The target is the sulfurtransferase TusA.

Target sequence: MRDFDLEIDARGLLCPLPVLRLRKRIADLAPGQVACLIADDPAAHVDVPHFCAEAGYTFEGSDDQDDGTAFFVRRG

Starting antibody Fv, numbered sequentially along each chain: VH: QVQLVQSGAEVKKPGASVKVSCKASGYTFTLYYMHWVRQAPGQGLEWMGRIVPLNDEAKYAPRLQDRVTMTRDTSTSTVYMELSSLRSEDTAVYYCARATFYGMDYWGQGTTVTVSS VL: DVVMTQSPLSLPVTLGQPASISCKSSQSRLSEEGENLVNWFQQRPGQSPRRLIYWASNRDSGVPDRFSGSGSGTDFTLKISRVEAEDVGVYYCMQLNEFPMTFGQGTRLEIK

The two are predicted to dock like this:
């Protein structure tokens, strides 16, 4: 539904792994571009905003889906 | 400053339940998750489970999943761990520990639970 | 379950001398993203555990620089460059990659 520049599949991974994948992959985007992390570990709801605050990125929200949650992060 | 203050020591008989509380202060409660870890006398550390206070979802160690329940109250910034059908081998110090994706960074003072007949 | 095996289990050390604690995991703790997801904790007598090292080699804030962590894959080490009296206690490694999270058996450090 939301626009994004990079999709990162982290389904089946448990914390801290989804955020580690996000951290590595989003570094390849230009500032202002958006990563969509798909994770099914409930801890991602905590880890993603925490990572954004630490990195100076923008957490733009999440959308629940049948097989997990899509998290949207704008690279700063 | 970050603090995790746990409820006091409990003495229980086999077959009973115990509910231990862990009150958090000094940080935004819903931006972290909470683990529970126990330590039997003279033994090492055993991970029991983790709760995500933001959405009340928990994941438990398989050995304990049929007897342990973790809950929270966001209005009091408190996490609870309840262990049912107590046995003598459940005698331990029970710790809550705050965490991020870097792992557990602050621990409560521990709650001694003694199960004796 | 991932098994974390510490050695030695008992470590007597003379004050001011170095100490080294080994932790071996039954499966690699190196994530696909390149981080080794092993933490180290100190438990002083009568106290709660305290994190010393996160992700194998990152010293936590407020931890003295005489503590260091190293290792990759299956082999991890905690070193204390010069042991002080307040370092007495039990040291645990812990893996973070996989549920259930698991600890090593602990290494009791004592002054001889």
């Amino acid at each position: 539904m939301r626009d994004f520049d990079l999709e990162i599949d982290a389904r089946g991974l448990l914390c801290p792994l989804p955020v580690l994948r996000l951290r590595k992959r989003i570094a390849d985007l230009a500032p202002g571009q958006v990563a969509c992390l798909i994770a099914d570990d409930p801890a991602a709801h905590v880890d993603v905003p925490h990572f954004c605050a630490e990195a100076g990125y923008t957490f733009e929200g999440s959308d629940d889906q049948d097989d997990g949650t899509a998290f949207f992060v704008r690279r700063g | 400053q970050v603090q995790l203050v746990q409820s006091g020591a409990e003495v229980k008989k086999p077959g009973a339940s115990v509910k231990v509380s862990c009150k958090a202060s000094g940080y935004t409660f819903t931006l972290y998750y909470m683990h529970w870890v126990r330590q039997a006398p003279g033994q090492g550390l055993e991970w029991m489970g983790r709760i995500v206070p933001l959405n009340d979802e928990a994941k438990y160690a398989p050995r304990l999943q049929d007897r342990v329940t973790m809950t929270r109250d966001t209005s009091t910034s408190t996490v609870y761990m309840e262990l049912s059908s107590l046995r003598s081998e459940d005698t331990a110090v029970y710790y809550c520990a705050r965490a991020t994706f870097y792992g557990m960074d602050y621990w409560g003072q521990g709650t001694t639970v003694t199960v004796s007949s | 379950d991932v098994v974390m095996t510490q050695s030695p289990l008992s470590l007597p050390v003379t004050l001011g001398q170095p100490a080294s604690i080994s932790c071996k995991s039954s499966q690699s703790r190196l994530s696909e993203e390149g981080e080794n997801l092993v933490n180290w904790f100190q438990q002083r007598p009568g106290q709660s555990p305290r994190r010393l090292i996160y992700w194998a080699s990152n010293r936590d804030s407020g931890v003295p620089d005489r503590f260091s962590g190293s290792g990759s894959g299956t082999d991890f080490t905690l070193k204390i460059s010069r042991v002080e009296a307040e370092d007495v206690g039990v040291y645990y490694c812990m893996q973070l990659n996989e549920f259930p999270m698991t600890f090593g058996q602990g290494t009791r450090l004592e002054i001889k």

All structures and outcomes here are computed predictions, and none has been measured.

The first variant has asparagine in place of heavy Phe101, and the predicted verdict is strongly destabilizing for binding. This CDR-H3 phenylalanine lies against target Pro16, Val19, Asp47, His50 and Phe51, and its backbone hydrogen-bonds to Asp47. The variant cannot be placed reliably, so its contacts are unknown, but a small polar amide probably fills this largely hydrophobic site poorly. The starting design remains the incumbent.

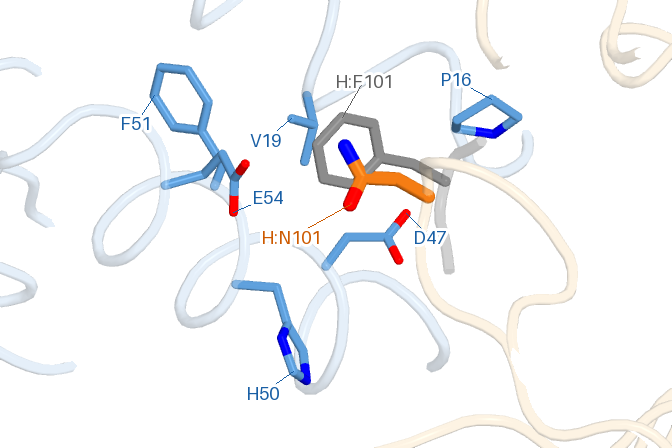
Asparagine (orange) in place of heavy Phe101 (gray), with target Pro16, Val19, Asp47, His50 and Phe51 (blue). Each close-up shows one of several predicted models, with close polar atoms joined by dashes; the text counts only contacts that most of the models share.

For alanine in place of heavy Glu57, the computed consequence for complex formation is a gain. Both side chains touch target Pro42 from CDR-H2, so the contacts do not explain the difference. Removing a negative charge near target Asp41 may help. This variant becomes the incumbent.

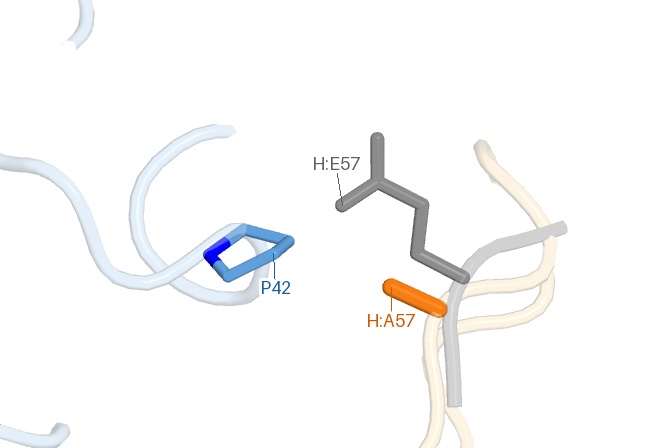
Alanine in place of heavy Glu57, with target Pro42.

With leucine in place of heavy Arg50, the binder is predicted to hold the target about as firmly. The CDR-H2 salt bridge to target Asp41 disappears, and leucine only grazes target Cys15. Light Phe99 gains contact with that cysteine, while heavy Lys59 loses target Leu14. These changes may offset one another, and the incumbent keeps arginine.

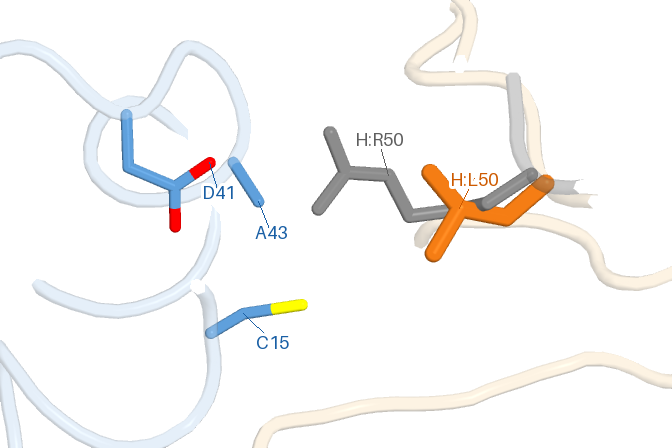
Leucine in place of heavy Arg50, with target Cys15, Asp41 and Ala43.

Phenylalanine in place of heavy Leu54 is modelled as binding-neutral. Either CDR-H2 side chain rests against target His45, so the ring seems to add little. Heavy Val52 gains contact with target Pro42, but heavy Asn55 loses its hydrogen bond to that proline's backbone. Leucine stays.

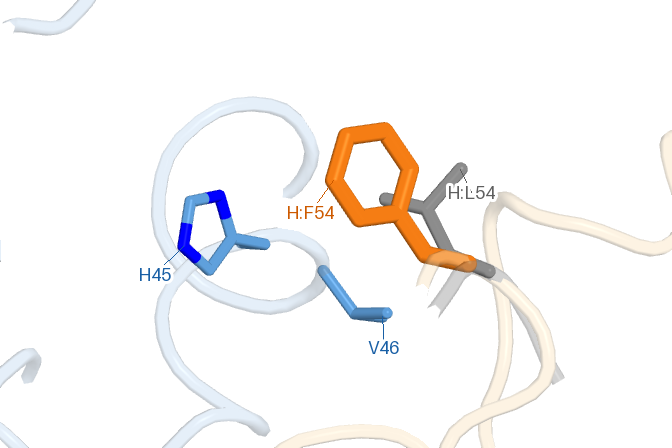
Phenylalanine in place of heavy Leu54, with target His45 and Val46.

As a result of valine in place of heavy Phe101 and isoleucine in place of light Ser31, predicted affinity is lost. Valine keeps target Pro16, Val19 and Asp47 but gives up His50, Phe51 and the backbone hydrogen bond. In CDR-L1, isoleucine settles against target Leu17 and Leu20, which serine hardly reaches. Heavy Tyr33, heavy Thr100 and light Glu35 lose packing against target Ala43, His50 and Leu20, respectively. The missing ring is a likely cause, though the pair cannot be separated here. Neither substitution is kept.

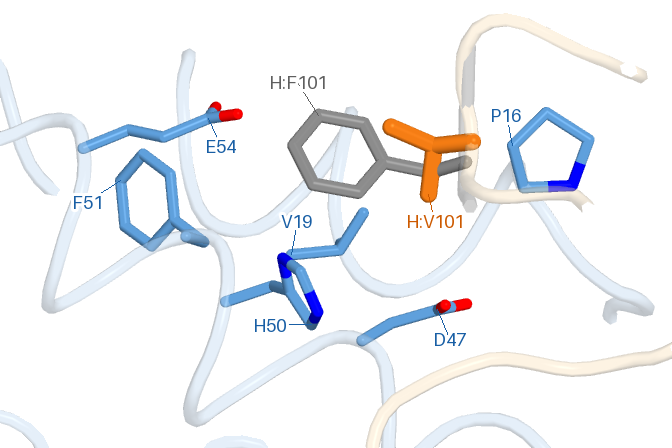
Valine in place of heavy Phe101, with target Pro16, Val19, Asp47, His50 and Phe51.

The next change is tryptophan in place of heavy Val52, and the computed verdict is strongly destabilizing for binding. Valine sits against target Ala43, whereas tryptophan meets target Pro42, His45 and Val46. Its bulk appears to disturb its neighbours in and around CDR-H2: heavy Tyr33 loses packing against target Asp47, heavy Leu54 leaves target His45, and heavy Asn55 loses its hydrogen bond. The incumbent stands.

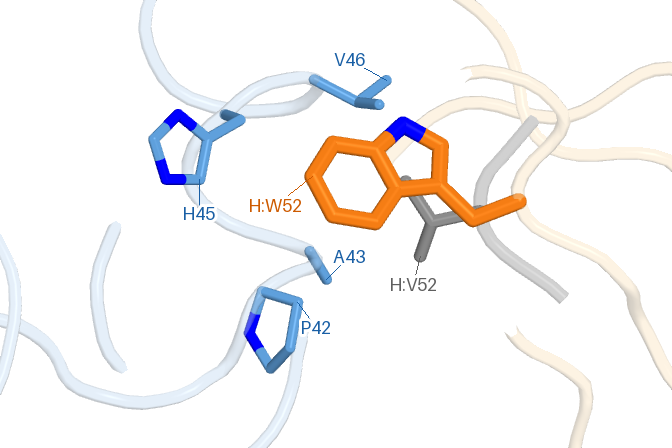
Tryptophan in place of heavy Val52, with target Pro42, Ala43, His45 and Val46.

For proline in place of heavy Phe101, the predicted consequence for complex formation is a loss. Proline retains target Asp47 and His50 but misses Pro16, Val19 and Phe51, and it has no amide hydrogen for the backbone bond. Incomplete filling of the site again seems likely, and phenylalanine stays.

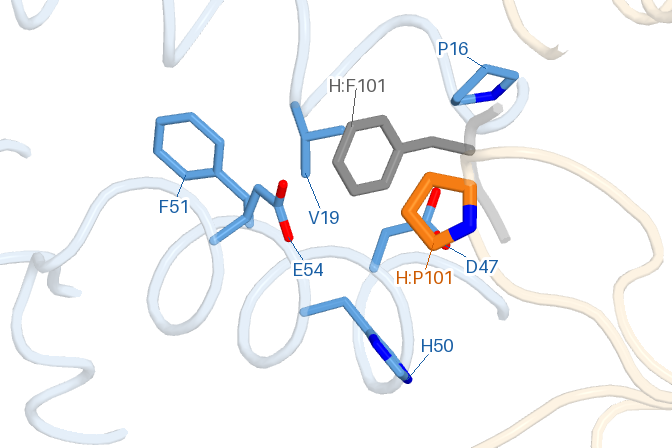
Proline in place of heavy Phe101, with target Pro16, Val19, Asp47, His50 and Phe51.

With tryptophan in place of light Leu96, the binder is expected to hold the target about as firmly. This CDR-L3 leucine only brushes target Cys15 and Pro16. Tryptophan makes fuller contact with the proline, but light Glu33 loses target Lys24, perhaps cancelling any benefit. The incumbent is unchanged.

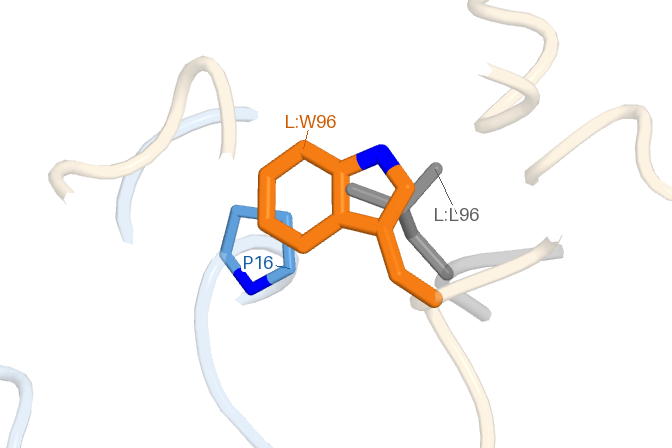
Tryptophan in place of light Leu96, with target Pro16.

Arginine in place of light Met101 is a predicted gain for binding. Methionine has no consistent target contact, while arginine reaches from CDR-L3 to hydrogen-bond with the backbone of target Cys15. A long hydrogen-bond donor plausibly suits this target loop, enough to outweigh losing the heavy Arg50 salt bridge and the heavy Phe101 backbone bond. The variant becomes the incumbent.

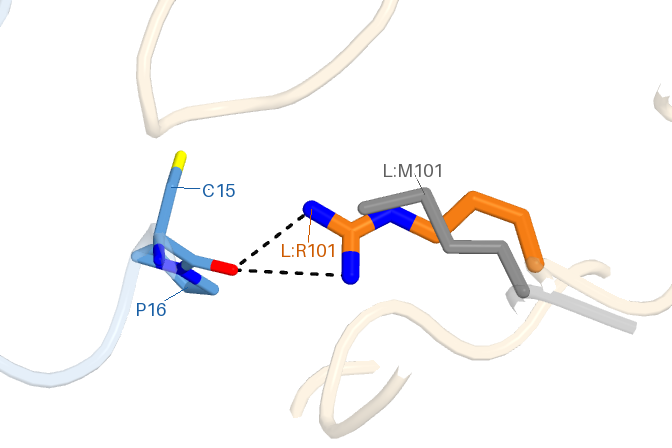
Arginine in place of light Met101, with target Cys15 and Pro16.

As a result of aspartate in place of heavy Leu31 and valine in place of heavy Asn55, computed affinity is gained. In CDR-H1, leucine skims target Val46 and His50, whereas aspartate hydrogen-bonds to His50 through its own backbone. In CDR-H2, valine trades the hydrogen bond to target Pro42 for packing against His45. The heavy Arg50 salt bridge and heavy Phe101 backbone bond return, heavy Val52 gains target Pro42, and heavy Leu54 loses target Val46. Neither substitution can be credited alone, and both enter the incumbent.

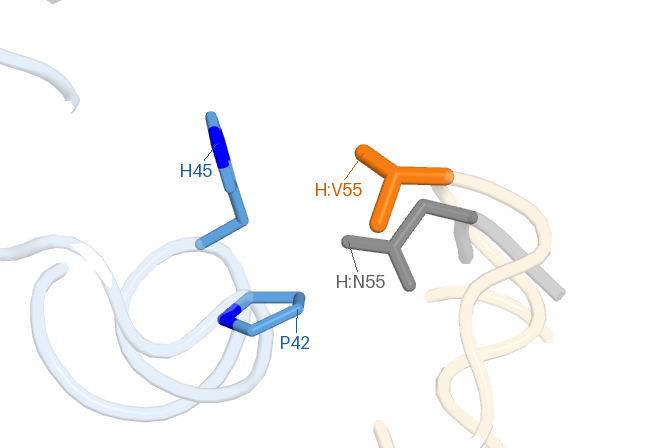
Valine in place of heavy Asn55, with target Pro42 and His45.

The next change is alanine in place of heavy Tyr33, and the predicted verdict is stabilizing for binding. The CDR-H1 tyrosine touches target Cys15, Ala43, Val46 and Asp47, hydrogen-bonding to the last, while alanine scarcely reaches Val46. Heavy Leu54 regains that valine, but the heavy Phe101 backbone bond goes, as does the contact of light Phe99 with target Cys15. These mostly lost contacts do not explain the gain, although the ring may crowd the interface. Alanine is carried forward.

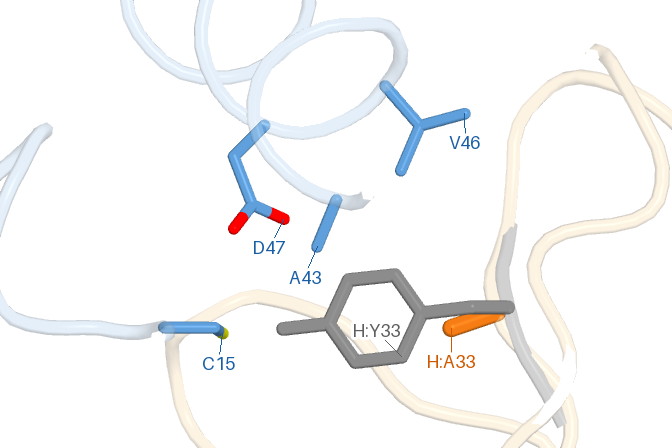
Alanine in place of heavy Tyr33, with target Cys15, Ala43, Val46 and Asp47.

For aspartate in place of light Glu32, the modelled consequence for complex formation is no real difference. The shorter CDR-L1 acid loses the salt bridge to target Arg21 but keeps its backbone hydrogen bond to target Lys24. Light Glu33 also pairs with that arginine, which may cushion the loss. Glutamate stays.

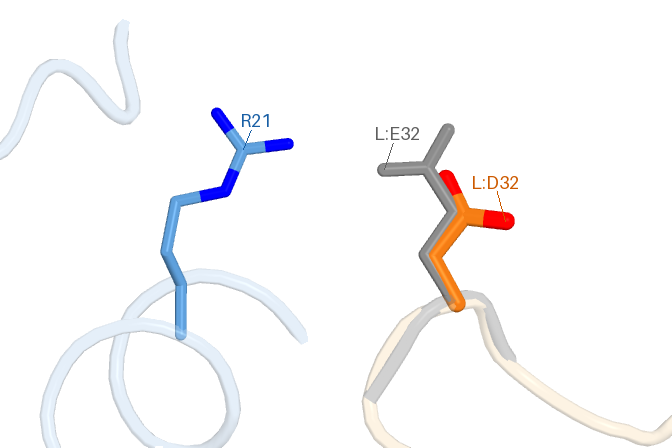
Aspartate in place of light Glu32, with target Arg21.

With asparagine in place of heavy Thr100, the binder is predicted to hold the target about as firmly. Both small polar residues lean on target His50 from CDR-H3, and a new contact between heavy Val55 and target Pro42 brings no evident benefit. The incumbent keeps threonine.

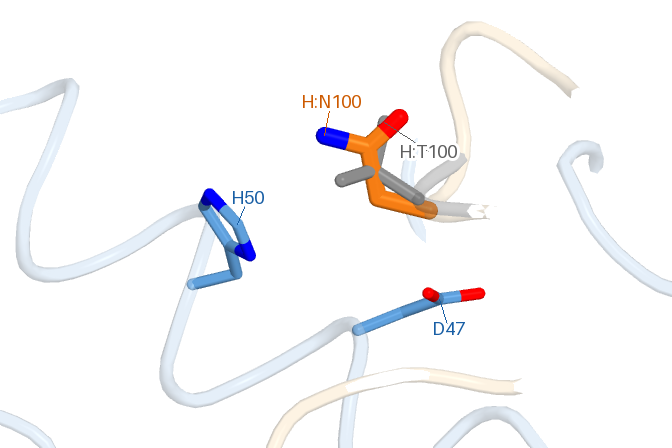
Asparagine in place of heavy Thr100, with target Asp47 and His50.

Serine in place of heavy Tyr32 is computed to be binding-neutral. The CDR-H1 ring lies against target His50, while serine only grazes target Val46. The ring may be dispensable because CDR-H3 also covers that histidine. The substitution is not kept.

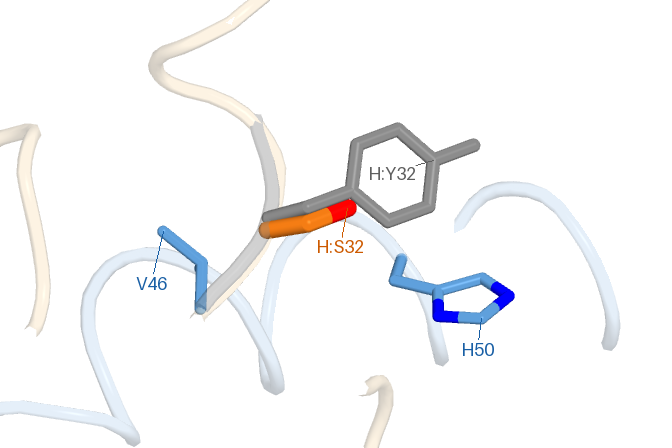
Serine in place of heavy Tyr32, with target Val46 and His50.

As a result of arginine in place of heavy Tyr102, predicted affinity is neither appreciably gained nor lost. The CDR-H3 tyrosine's hydrogen bond and packing with target Glu54 give way to a salt bridge, and heavy Phe101 now touches that glutamate too. The cost of stripping water from the charges may offset their attraction. Tyrosine stays.

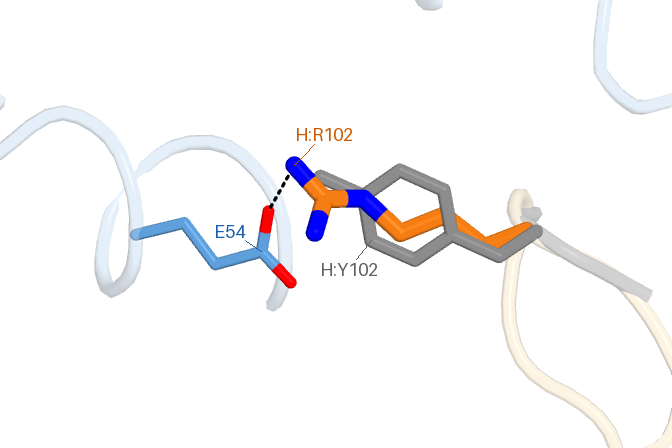
Arginine in place of heavy Tyr102, with target Glu54.

The next variant has lysine in place of heavy Val55 and phenylalanine in place of heavy Tyr102, and the computed verdict is neutral for binding. Lysine keeps target His45 and adds Pro42, while phenylalanine stays against target Glu54 without the hydrogen bond. Both positions may be tolerant, or the effects may cancel. The incumbent stands.

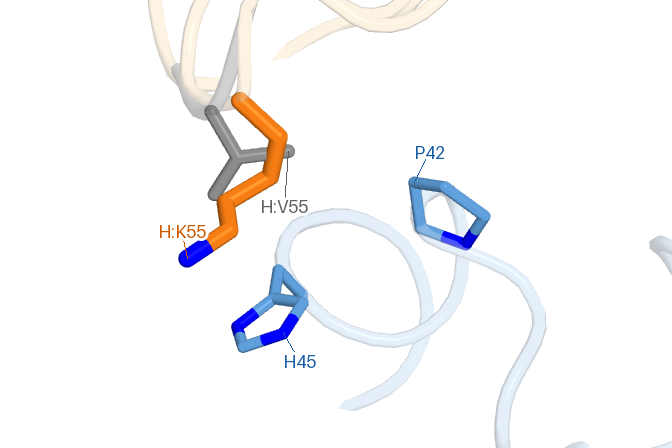
Lysine in place of heavy Val55, with target Pro42 and His45.

For arginine in place of heavy Val52, the predicted consequence for complex formation is a large loss. Arginine keeps target Ala43, loses Pro42 and forms a salt bridge with Asp47, but the binder shifts on the target. Heavy Arg50 parts from target Asp41, and heavy Leu54 and Val55 both leave target His45. As with tryptophan, the side chain seems too large for the space. Valine stays.

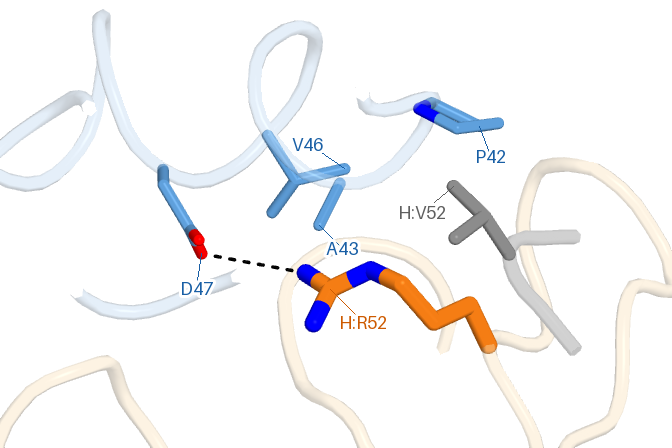
Arginine in place of heavy Val52, with target Pro42, Ala43, Val46 and Asp47.

The best design overall is the last incumbent, which carries heavy Asp31, Ala33, Val55 and Ala57 together with light Arg101. Its predicted binding ranks far above that of the start, and its interface is modelled with confidence.

Final sequence: VH: QVQLVQSGAEVKKPGASVKVSCKASGYTFTDYAMHWVRQAPGQGLEWMGRIVPLVDAAKYAPRLQDRVTMTRDTSTSTVYMELSSLRSEDTAVYYCARATFYGMDYWGQGTTVTVSS VL: DVVMTQSPLSLPVTLGQPASISCKSSQSRLSEEGENLVNWFQQRPGQSPRRLIYWASNRDSGVPDRFSGSGSGTDFTLKISRVEAEDVGVYYCMQLNEFPRTFGQGTRLEIK

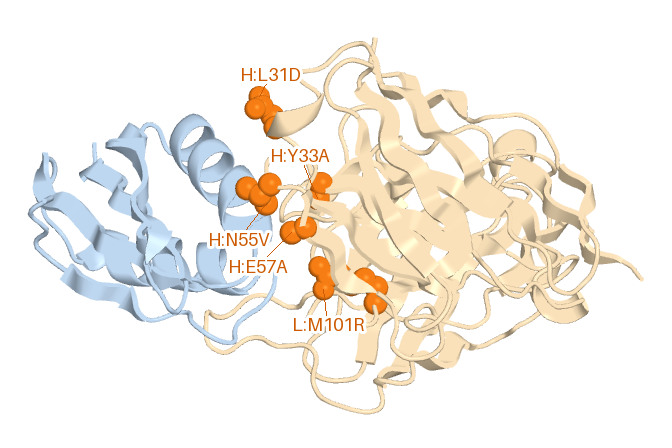
The final complex, with the target in pale blue, the binder in pale orange and side chains that differ from the start as orange spheres.

Against TusA, the predictions favor an aromatic ring at heavy 101, spanning target Pro16, Val19, His50 and Phe51, and a compact hydrophobic residue at heavy 52, against target Pro42 and Ala43. They also favor small side chains at heavy 33 and 57, arginine at light 101 to reach the target Cys15 backbone, and heavy Asp31 with Val55 as a pair.

Around this core, acidic CDR-L1 residues meet target Arg21 and Arg23, while light Leu37 and Trp55 cover target Leu20, though of these binder positions only light 32 is varied. That position, light 96 and heavy 32, 50, 54, 100 and 102 tolerate the replacements tried. The predictions argue against giving up the ring at heavy 101, adding bulk at heavy 52, or gaining a salt bridge at the expense of the surrounding fit.